The starting design is a 79-residue minibinder whose two helices lie against a PIN domain-containing protein from Sulfolobaceae.

Target sequence: MDNLLKFSGFNISSSGSTVDTLILLYPKLINLACLYIFNMFAVISPSAFGKLKEILGSNKNYKFVITTLGVSFAIKSGIDIDSALDRGVIVRAFSHKPPKVGNLPQYESEAIMVAFELNALLIAEDKDVINKAKELGVNAIPIEELLASS

Starting binder: NEDEEEIREIMRYYREKRLEFLEELLEIIEDKKEEAESLAETSEDEDDIRKLERMISDLEALYEMVEESKEEIEEALAQ

In silico complex, binder last:
């Protein structure tokens, strides 16, 4: 369960030192609005697992995510993800039965659906994955674009 | 196909949840802007008035940004 919907801290009484209260609350309100307007999570598609080290070293502001089917794919493919897990990458399954997205494999479909669920950036190398994610309204970019922006 | 329809239903669910959140956020922004406006009208402290006027301006800008994000979700839901 995420904490996306908690605004109860902003229902503060206007009694007392109300100017000071508003000044304290104001940055929290802006920060909360920015969390929903900007992507704070980045899901790493299995197509990008060959460059996990570069991805994790590139941007300090994202909470990076890989999916449970992504982990299974990495194990089956002999891709080392242990260092990413040690660095605190979040492992997340899709919260529903994962549908198949177009003709993509389930491990790519789950990455897209988790990115949609979290309102996250999707980082991928496979152009079919990027294109399909964009069709669904997911902000998807290739690794090159991620690295260029930092 | 059947998976496409399921995907649309899931997308609708999450878009509706985001819309609910943004609507609540707009209410909070407007409430705080109105509080700041009331305080600015009754204050005799010029420094406080200046701070409150800056806060009001920033909340107005924030309201527009949130409302723009809400409109994008509403357009996606209408397809």
């Amino acid at each position: 369960m995420d904490n996306l919907l908690k605004f109860s801290g902003f229902n503060i009484s206007s009694s007392g030192s109300t100017v000071d209260t508003l000044i304290l609350l104001y940055p929290k309100l802006i920060n909360l609005a920015c969390l929903y307007i900007f992507n704070m999570f980045a899901v790493i598609s299995p197509s990008a697992f060959g460059k996990l080290k570069e991805i994790l070293g590139s941007n300090k502001n994202y909470k990076f995510v890989i999916t449970t089917l992504g982990v299974s794919f990495a194990i089956k493919s002999g891709i080392d993800i242990d260092s990413a897990l040690d660095r605190g990458v979040i492992v997340r399954a899709f919260s529903h039965k994962p549908p198949k997205v177009g003709n993509l494999p389930q491990y790519e479909s789950e990455a897209i659906m988790v990115a949609f669920e979290l309102n996250a950036l999707l980082i991928a190398e496979d152009k079919d994955v990027i294109n399909k994610a964009k069709e669904l309204g997911v902000n998807a970019i290739p690794i090159e674009e991620l690295l260029a922006s930092s | 196909n059947e998976d496409e329809e399921e995907i649309r239903e899931i997308m609708r669910y999450y878009r509706e949840k985001r819309l609910e959140f943004l609507e609540e956020l707009l209410e909070i922004i407007e409430d705080k802007k109105e509080e700041a406006e009331s305080l600015a009208e009754t204050s005799e402290d010029e420094d406080d008035i200046r701070k409150l006027e800056r806060m009001i301006s920033d909340l107005e800008a924030l309201y527009e940004m949130v409302e723009e994000s809400k409109e994008e979700i509403e357009e996606a839901l209408a397809q």

None of these binders has been made or assayed, so every structure and outcome is a computed prediction.

Helix 1 runs the length of the interface. At one end, its I7, I10, M11 and Y14 cover a patch that includes target P99, M113, F116 and L136, and its R18 hydrogen-bonds to the target backbone. Farther along, it joins helix 2 on a largely nonpolar stretch from target V19 to I37. Each mutant is built from and compared with the template, meaning the best design so far.

The first mutant changes E to W at position 35, which touches target L22, and L to I at position 62, which touches target I30 and A33. The pair is predicted to be harmless but brings no gain, so the template stays. Both new residues keep the old partners, and the large tryptophan finds no others.

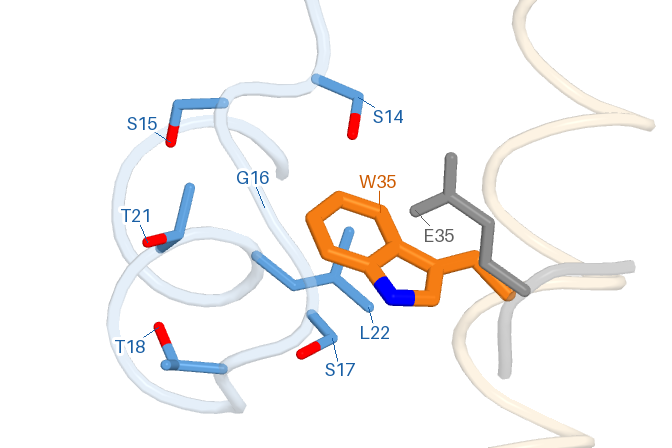
E to W at position 35 near target S17, T18 and L22, with the old side chain gray, the new one orange and target residues blue. The close-ups each come from a single predicted structure, whose polar contacts are dashed; only those that persist from model to model count as bonds in the text.

Next come R to Y at position 15, which rests on target F116, and S to Q at position 69, which has no lasting contact. This is predicted to be helpful and becomes the template. Binder Y15 stays on target F116, while binder Q69 reaches target Y36 and I37. Aromatic packing, the longer reach of glutamine, or both could account for the gain.

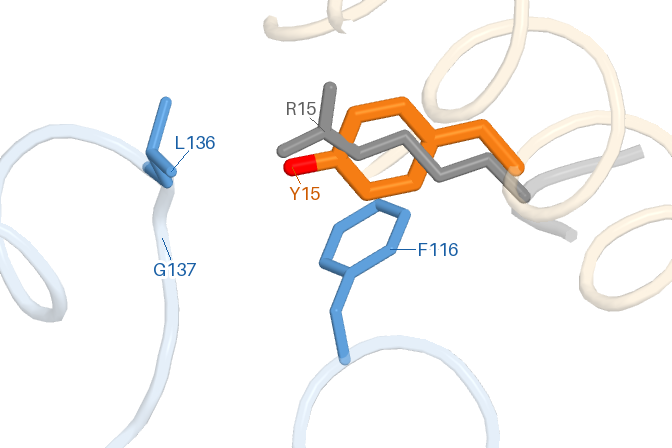
R to Y at position 15, with target F116, L136 and G137.

Y to H at position 15 alters that ring against target F116, while L to Q at position 62 alters the contact with target I30 and A33. The mutant is predicted to be very harmful and is dropped. It has no reliable modelled placement, perhaps because both replacements bring polar groups to nonpolar surfaces, where shedding water is costly.

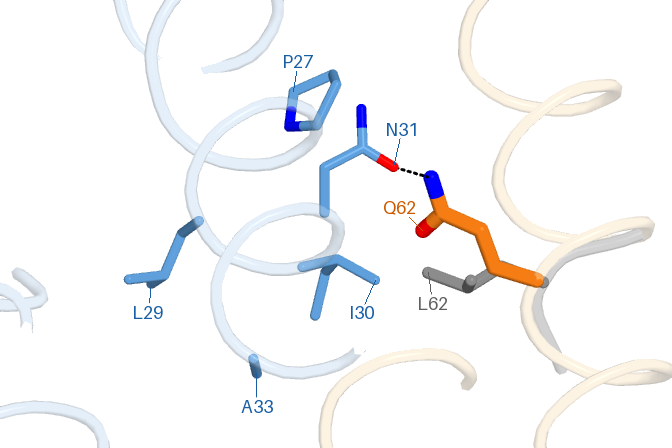
L to Q at position 62, facing target I30 and A33.

Binder K17 only grazes target M1, whereas binder R18 touches target Y36 and N119 and hydrogen-bonds to the backbone of target F116. Changing K to V at position 17 and R to L at position 18 is predicted to be severely harmful, and no trustworthy complex emerges. Leucine's side chain cannot donate a hydrogen bond, and valine is a poor helix former, so either could be responsible.

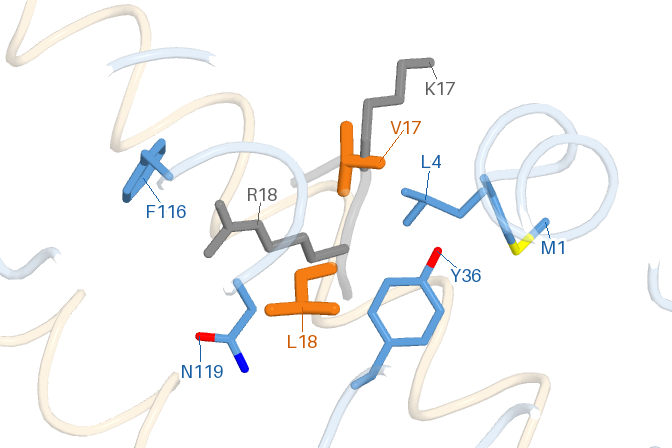
R to L at position 18 and K to V at position 17, near target M1, Y36, F116 and N119.

Another mutant pairs F to K at position 21, whose ring touches target L4, L5, L32 and Y36, with L to V at position 22, also on target Y36. It is predicted to be harmless, leaving the template as it is. Both new residues touch only target Y36, and binder K32 picks up target L29. The ring's wider contacts seem dispensable.

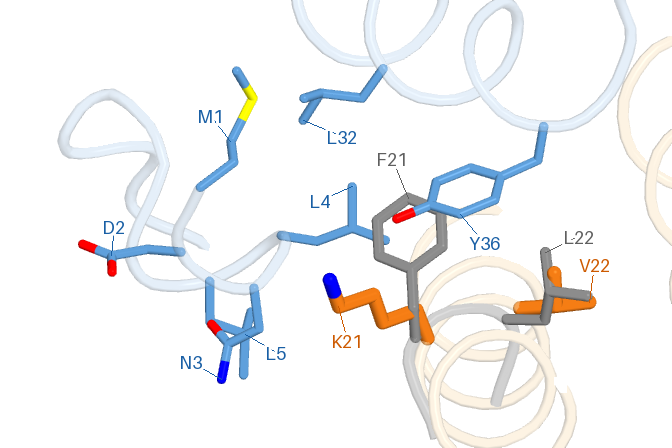
F to K at position 21 and L to V at position 22, with target L4, L5, L32 and Y36.

E to A at position 20, which has no stable partner, comes with K to R at position 32, which touches target L22. These replacements are predicted to be neutral and are not kept. Binder A20 stays clear of the target, while the arginine meets target L29 and hydrogen-bonds to the backbone of target I12. Binder Q69 leaves target Y36, which may offset that gain.

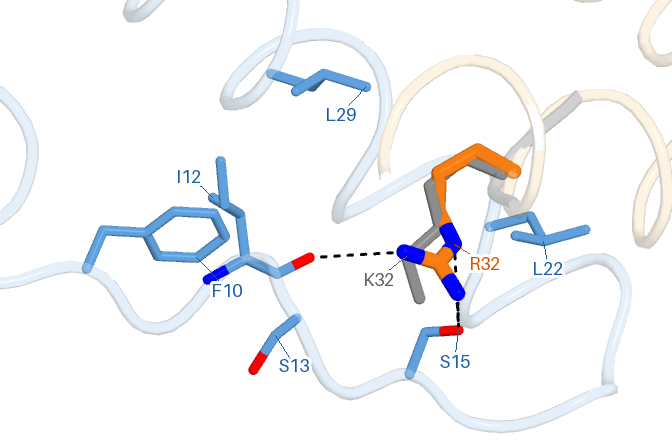
K to R at position 32, among target I12, L22 and L29.

R to L at position 18 returns, now with E to R at position 35. The old residues contact target Y36, F116 and N119, and target L22, respectively. The combination is predicted to be very harmful and cannot be placed with confidence. Two failures now share the loss of binder R18, casting suspicion on that change without isolating it.

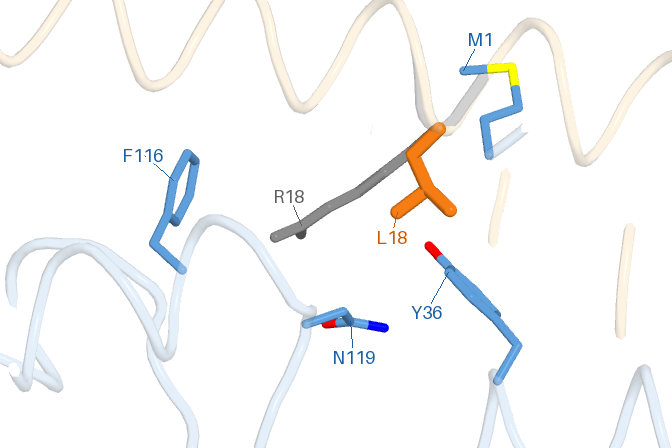
R to L at position 18, laid onto the template's pose beside target Y36, F116 and N119.

Binder I7 sits among target P99, V101 and L136, and binder L59 leans on target Y26. Replacing I with V at position 7 and L with Y at position 59 is predicted to be harmful. The shorter valine loses target V101, while the tyrosine adds target L29 and a hydrogen bond to the backbone of target L22. Binder K32 gains a contact, but binder D3, I29 and L39 lose some, suggesting that local gains disturb the wider fit.

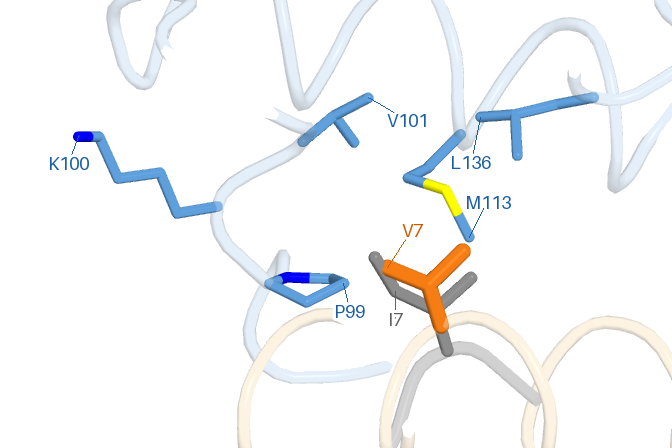
I to V at position 7, with target P99, V101 and L136.

The next replacements are K to M at position 17, on the fringe of target M1, and L to F at position 22, against target Y36. Together they are predicted to be harmful. The methionine has no lasting contact and the phenylalanine stays on target Y36, possibly displacing binder Q69, which loses that partner. New contacts from binder E24 to target L5 and binder E35 to target S17 apparently do not compensate.

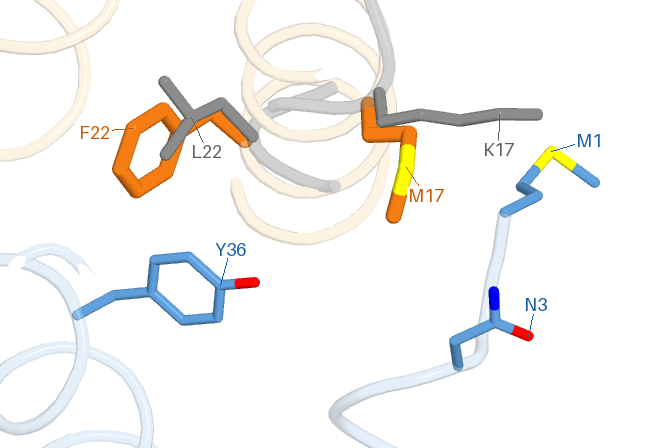
L to F at position 22 and K to M at position 17, near target M1, N3 and Y36.

E to A at position 35 shortens a side chain on target L22, and L to F at position 52 enlarges one that just brushes target V19 and L22. This mutant is predicted to be harmful. The ring settles on both residues, but the alanine makes no steady contact and binder D48 loses target V19. The losses may outweigh the added packing.

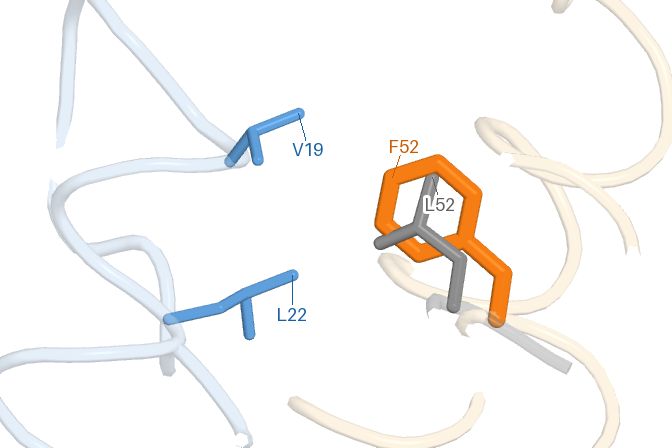
L to F at position 52, beside target V19 and L22.

E to A at position 20, away from the target, is now combined with D to N at position 48, on target V19. The pair is predicted to be harmless, and the template is unchanged. The alanine again touches nothing, the asparagine only skims target V19, and binder D3 loses its hydrogen bond to the backbone of target K100. These peripheral contacts appear to matter little.

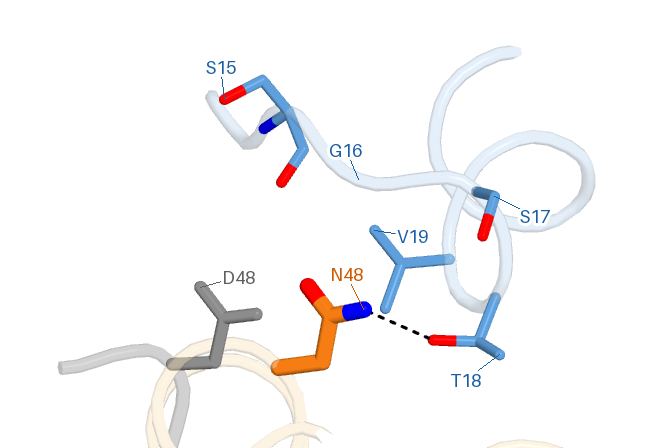
D to N at position 48, near target S17, T18 and V19.

I to Q at position 7 changes the residue on target P99, V101 and L136. With it comes Y to F at position 14, where tyrosine lies on target H96, F116 and E117 and hydrogen-bonds to the histidine. The result is predicted to be strongly harmful, with no dependable binding geometry. A polar amide in a nonpolar patch is a plausible cause, though the missing hydroxyl could contribute.

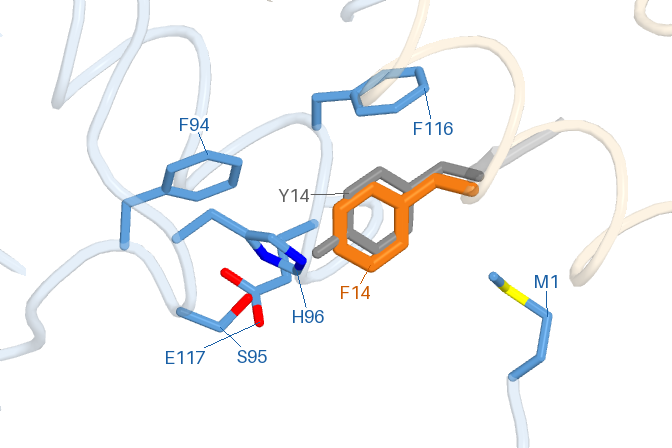
Y to F at position 14, with target H96, F116 and E117.

F to A at position 21 removes the ring on target L4, L5, L32 and Y36, while I to Q at position 28 changes a residue on target F10, I12 and L29. The mutant is predicted to be helpful and takes over as the template. The alanine keeps only target Y36 and the glutamine only target L29, and binder Q69 loses target I37. However, binder Y14 gains target F94, and binder L25 gains target L32 and Y36. Less bulk may let helix 1 seat better.

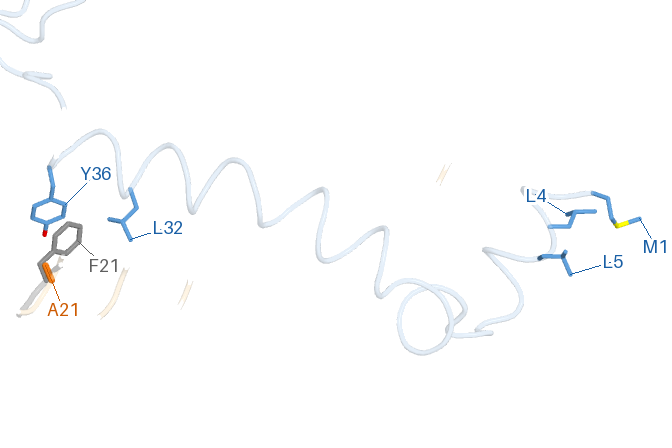
F to A at position 21, near target L4, L5, L32 and Y36.

On this template, binder D3 hydrogen-bonds to the backbone of target K100, and binder I10 touches target F94, P99 and M113. D to R at position 3 with I to G at position 10 is predicted to be very harmful, yielding no credible pose. Glycine's flexibility may loosen the helix, and the charge reversal at position 3 may add to the damage.

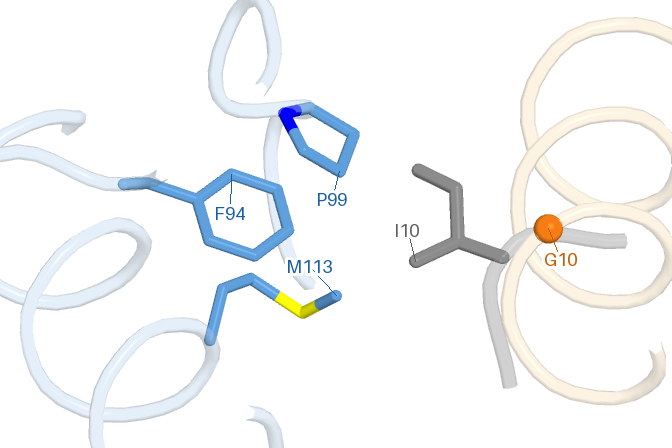
I to G at position 10, superimposed on the template's pose with target F94, P99 and M113.

R to N at position 18 shortens the residue that touches target Y36 and bonds to the backbone of target F116. It is paired with M to I at position 65, on target I37 and F38. This too is predicted to be very harmful. The asparagine scarcely reaches target Y36, the isoleucine keeps only target I37, and binder L25 and Q28 lose contacts. Asparagine can donate hydrogen bonds, but it probably lacks the length needed here.

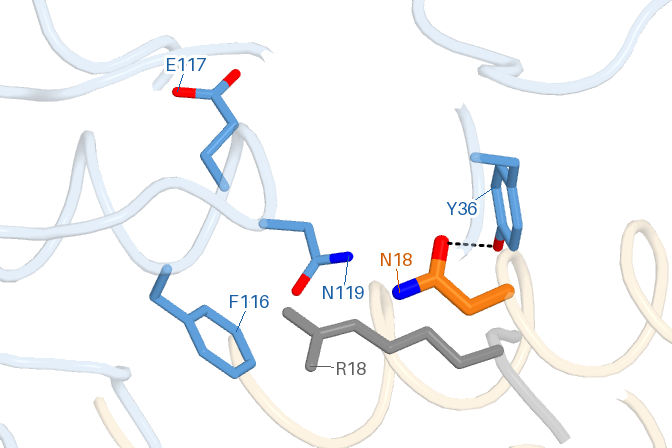
R to N at position 18, with target Y36, F116, E117 and N119.

E to S at position 6, which brushes target K97 and P99, accompanies K to F at position 51, which touches target I23. The mutant is predicted to be harmless and is not adopted. The serine remains marginal, the ring adds target V19, and binder Q69 regains target I37. Binder Q28, K32 and E35 lose contacts, so the changes may cancel.

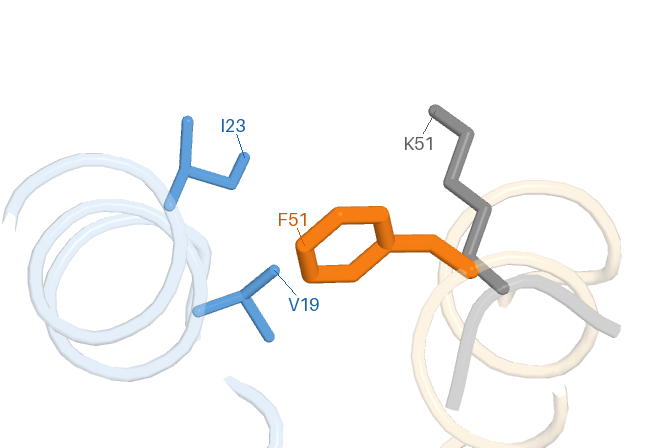
K to F at position 51, against target V19 and I23.

Next are I to P at position 10, on target F94, P99 and M113, and K to F at position 32, on target L22. The pair is predicted to be helpful and is carried forward. The binder shifts, with its F32 nestled among target I12, L22, L25, Y26 and L29, while the proline hardly reaches target P99. Binder M11 and Y14 gain target M113, and binder Y15 hydrogen-bonds to the backbone of target L136. Among the losses is binder Y14's hydrogen bond to target H96, which thus seems optional in this pose. Filling the nonpolar pocket is a likely benefit, but proline, which usually disrupts helices, may contribute through the shift.

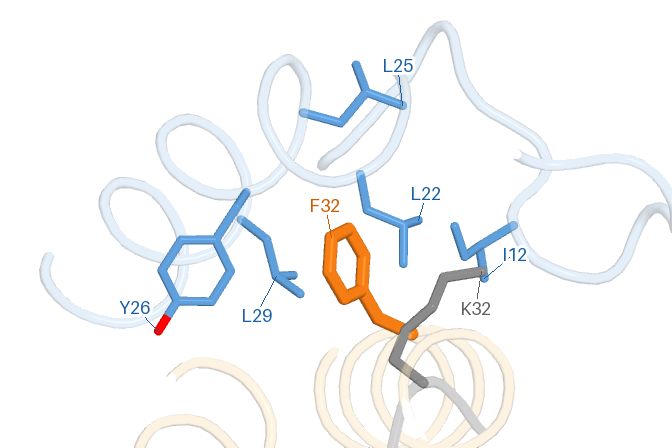
K to F at position 32, among target I12, L22, L25, Y26 and L29.

R to F at position 8, in glancing contact with target E135, is tried with L to I at position 25, on target L32, A33 and Y36. The outcome is predicted to be severely harmful. The phenylalanine finds no steady partner, the isoleucine keeps the same neighbors, and binder Q28 gains target F10, none of which explains the drop. A possible cause lies at binder R18, which loses its packing on target F116 and a hydrogen bond it now makes to the backbone of target E117.

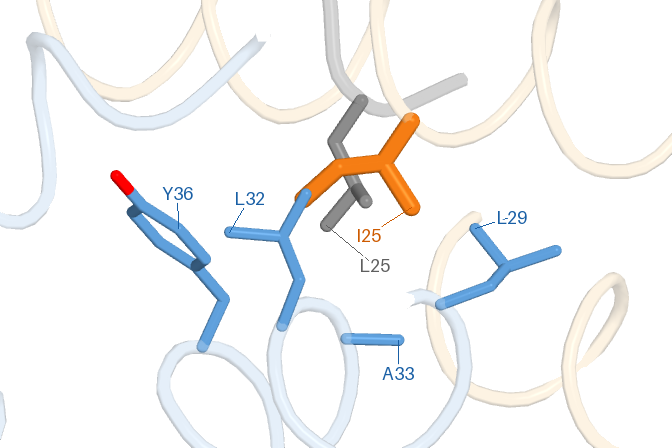
L to I at position 25, facing target L32, A33 and Y36.

In the template, binder R18 touches target Y36 and F116 and bonds to the backbone of target F116 and E117, while binder E35 touches target I12, S17 and L22. R to V at position 18 with E to N at position 35 is predicted to be very harmful, and the binder's placement is unresolved. Every mutant lacking this arginine fares badly, whatever accompanies it, which points to its reach and hydrogen bonding.

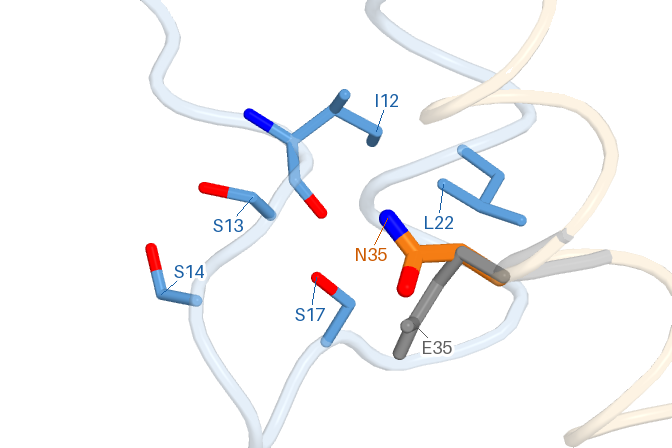
E to N at position 35, laid onto the template's pose near target I12, S17 and L22.

The best design overall is predicted to bind far better than the start, with a confidently modelled interface. It carries R to Y at position 15 with S to Q at position 69, F to A at position 21 with I to Q at position 28, and I to P at position 10 with K to F at position 32. Because these arrive in pairs, their individual contributions are unknown.

Final binder: NEDEEEIREPMRYYYEKRLEALEELLEQIEDFKEEAESLAETSEDEDDIRKLERMISDLEALYEMVEEQKEEIEEALAQ

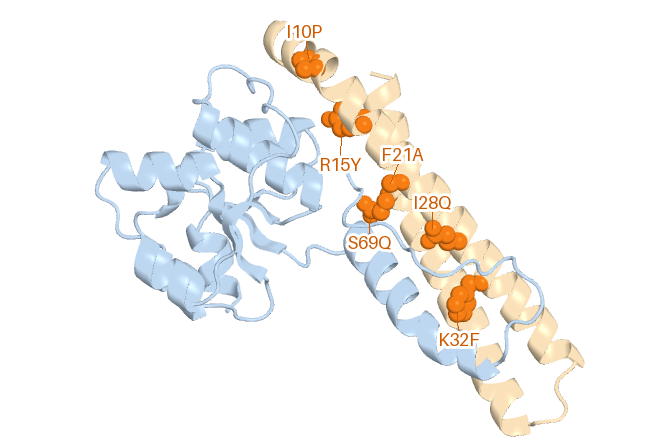
The whole final complex, with the target pale blue, the binder pale orange and side chains that differ from the start as orange spheres.

Against this target, the predictions favor an arginine at binder position 18, long enough to hydrogen-bond to the backbone of target F116 and E117, with nonpolar packing on either side. On one side, binder I7, M11, Y14 and Y15 supply aliphatic and aromatic surfaces for the patch around target M113, F116 and L136. On the other, binder L25 fits against target L32, A33 and Y36, and a ring at binder position 32 fills the pocket between target I12 and L29. Helix 2 covers target I23, Y26, I30 and I37 with its nonpolar M55, L59, L62 and M65, extended by its Q69. A small residue suffices at binder position 21, and positions 6, 20, 48 and 51 appear tolerant.

The predictions argue most consistently against replacing binder R18. More tentatively, since each comes with a second replacement, they disfavor polar residues at binder positions 7 and 62, glycine at 10, isoleucine at 25, and bulky rings at 22, 52 and 59, where a larger side chain goes with lost contacts elsewhere.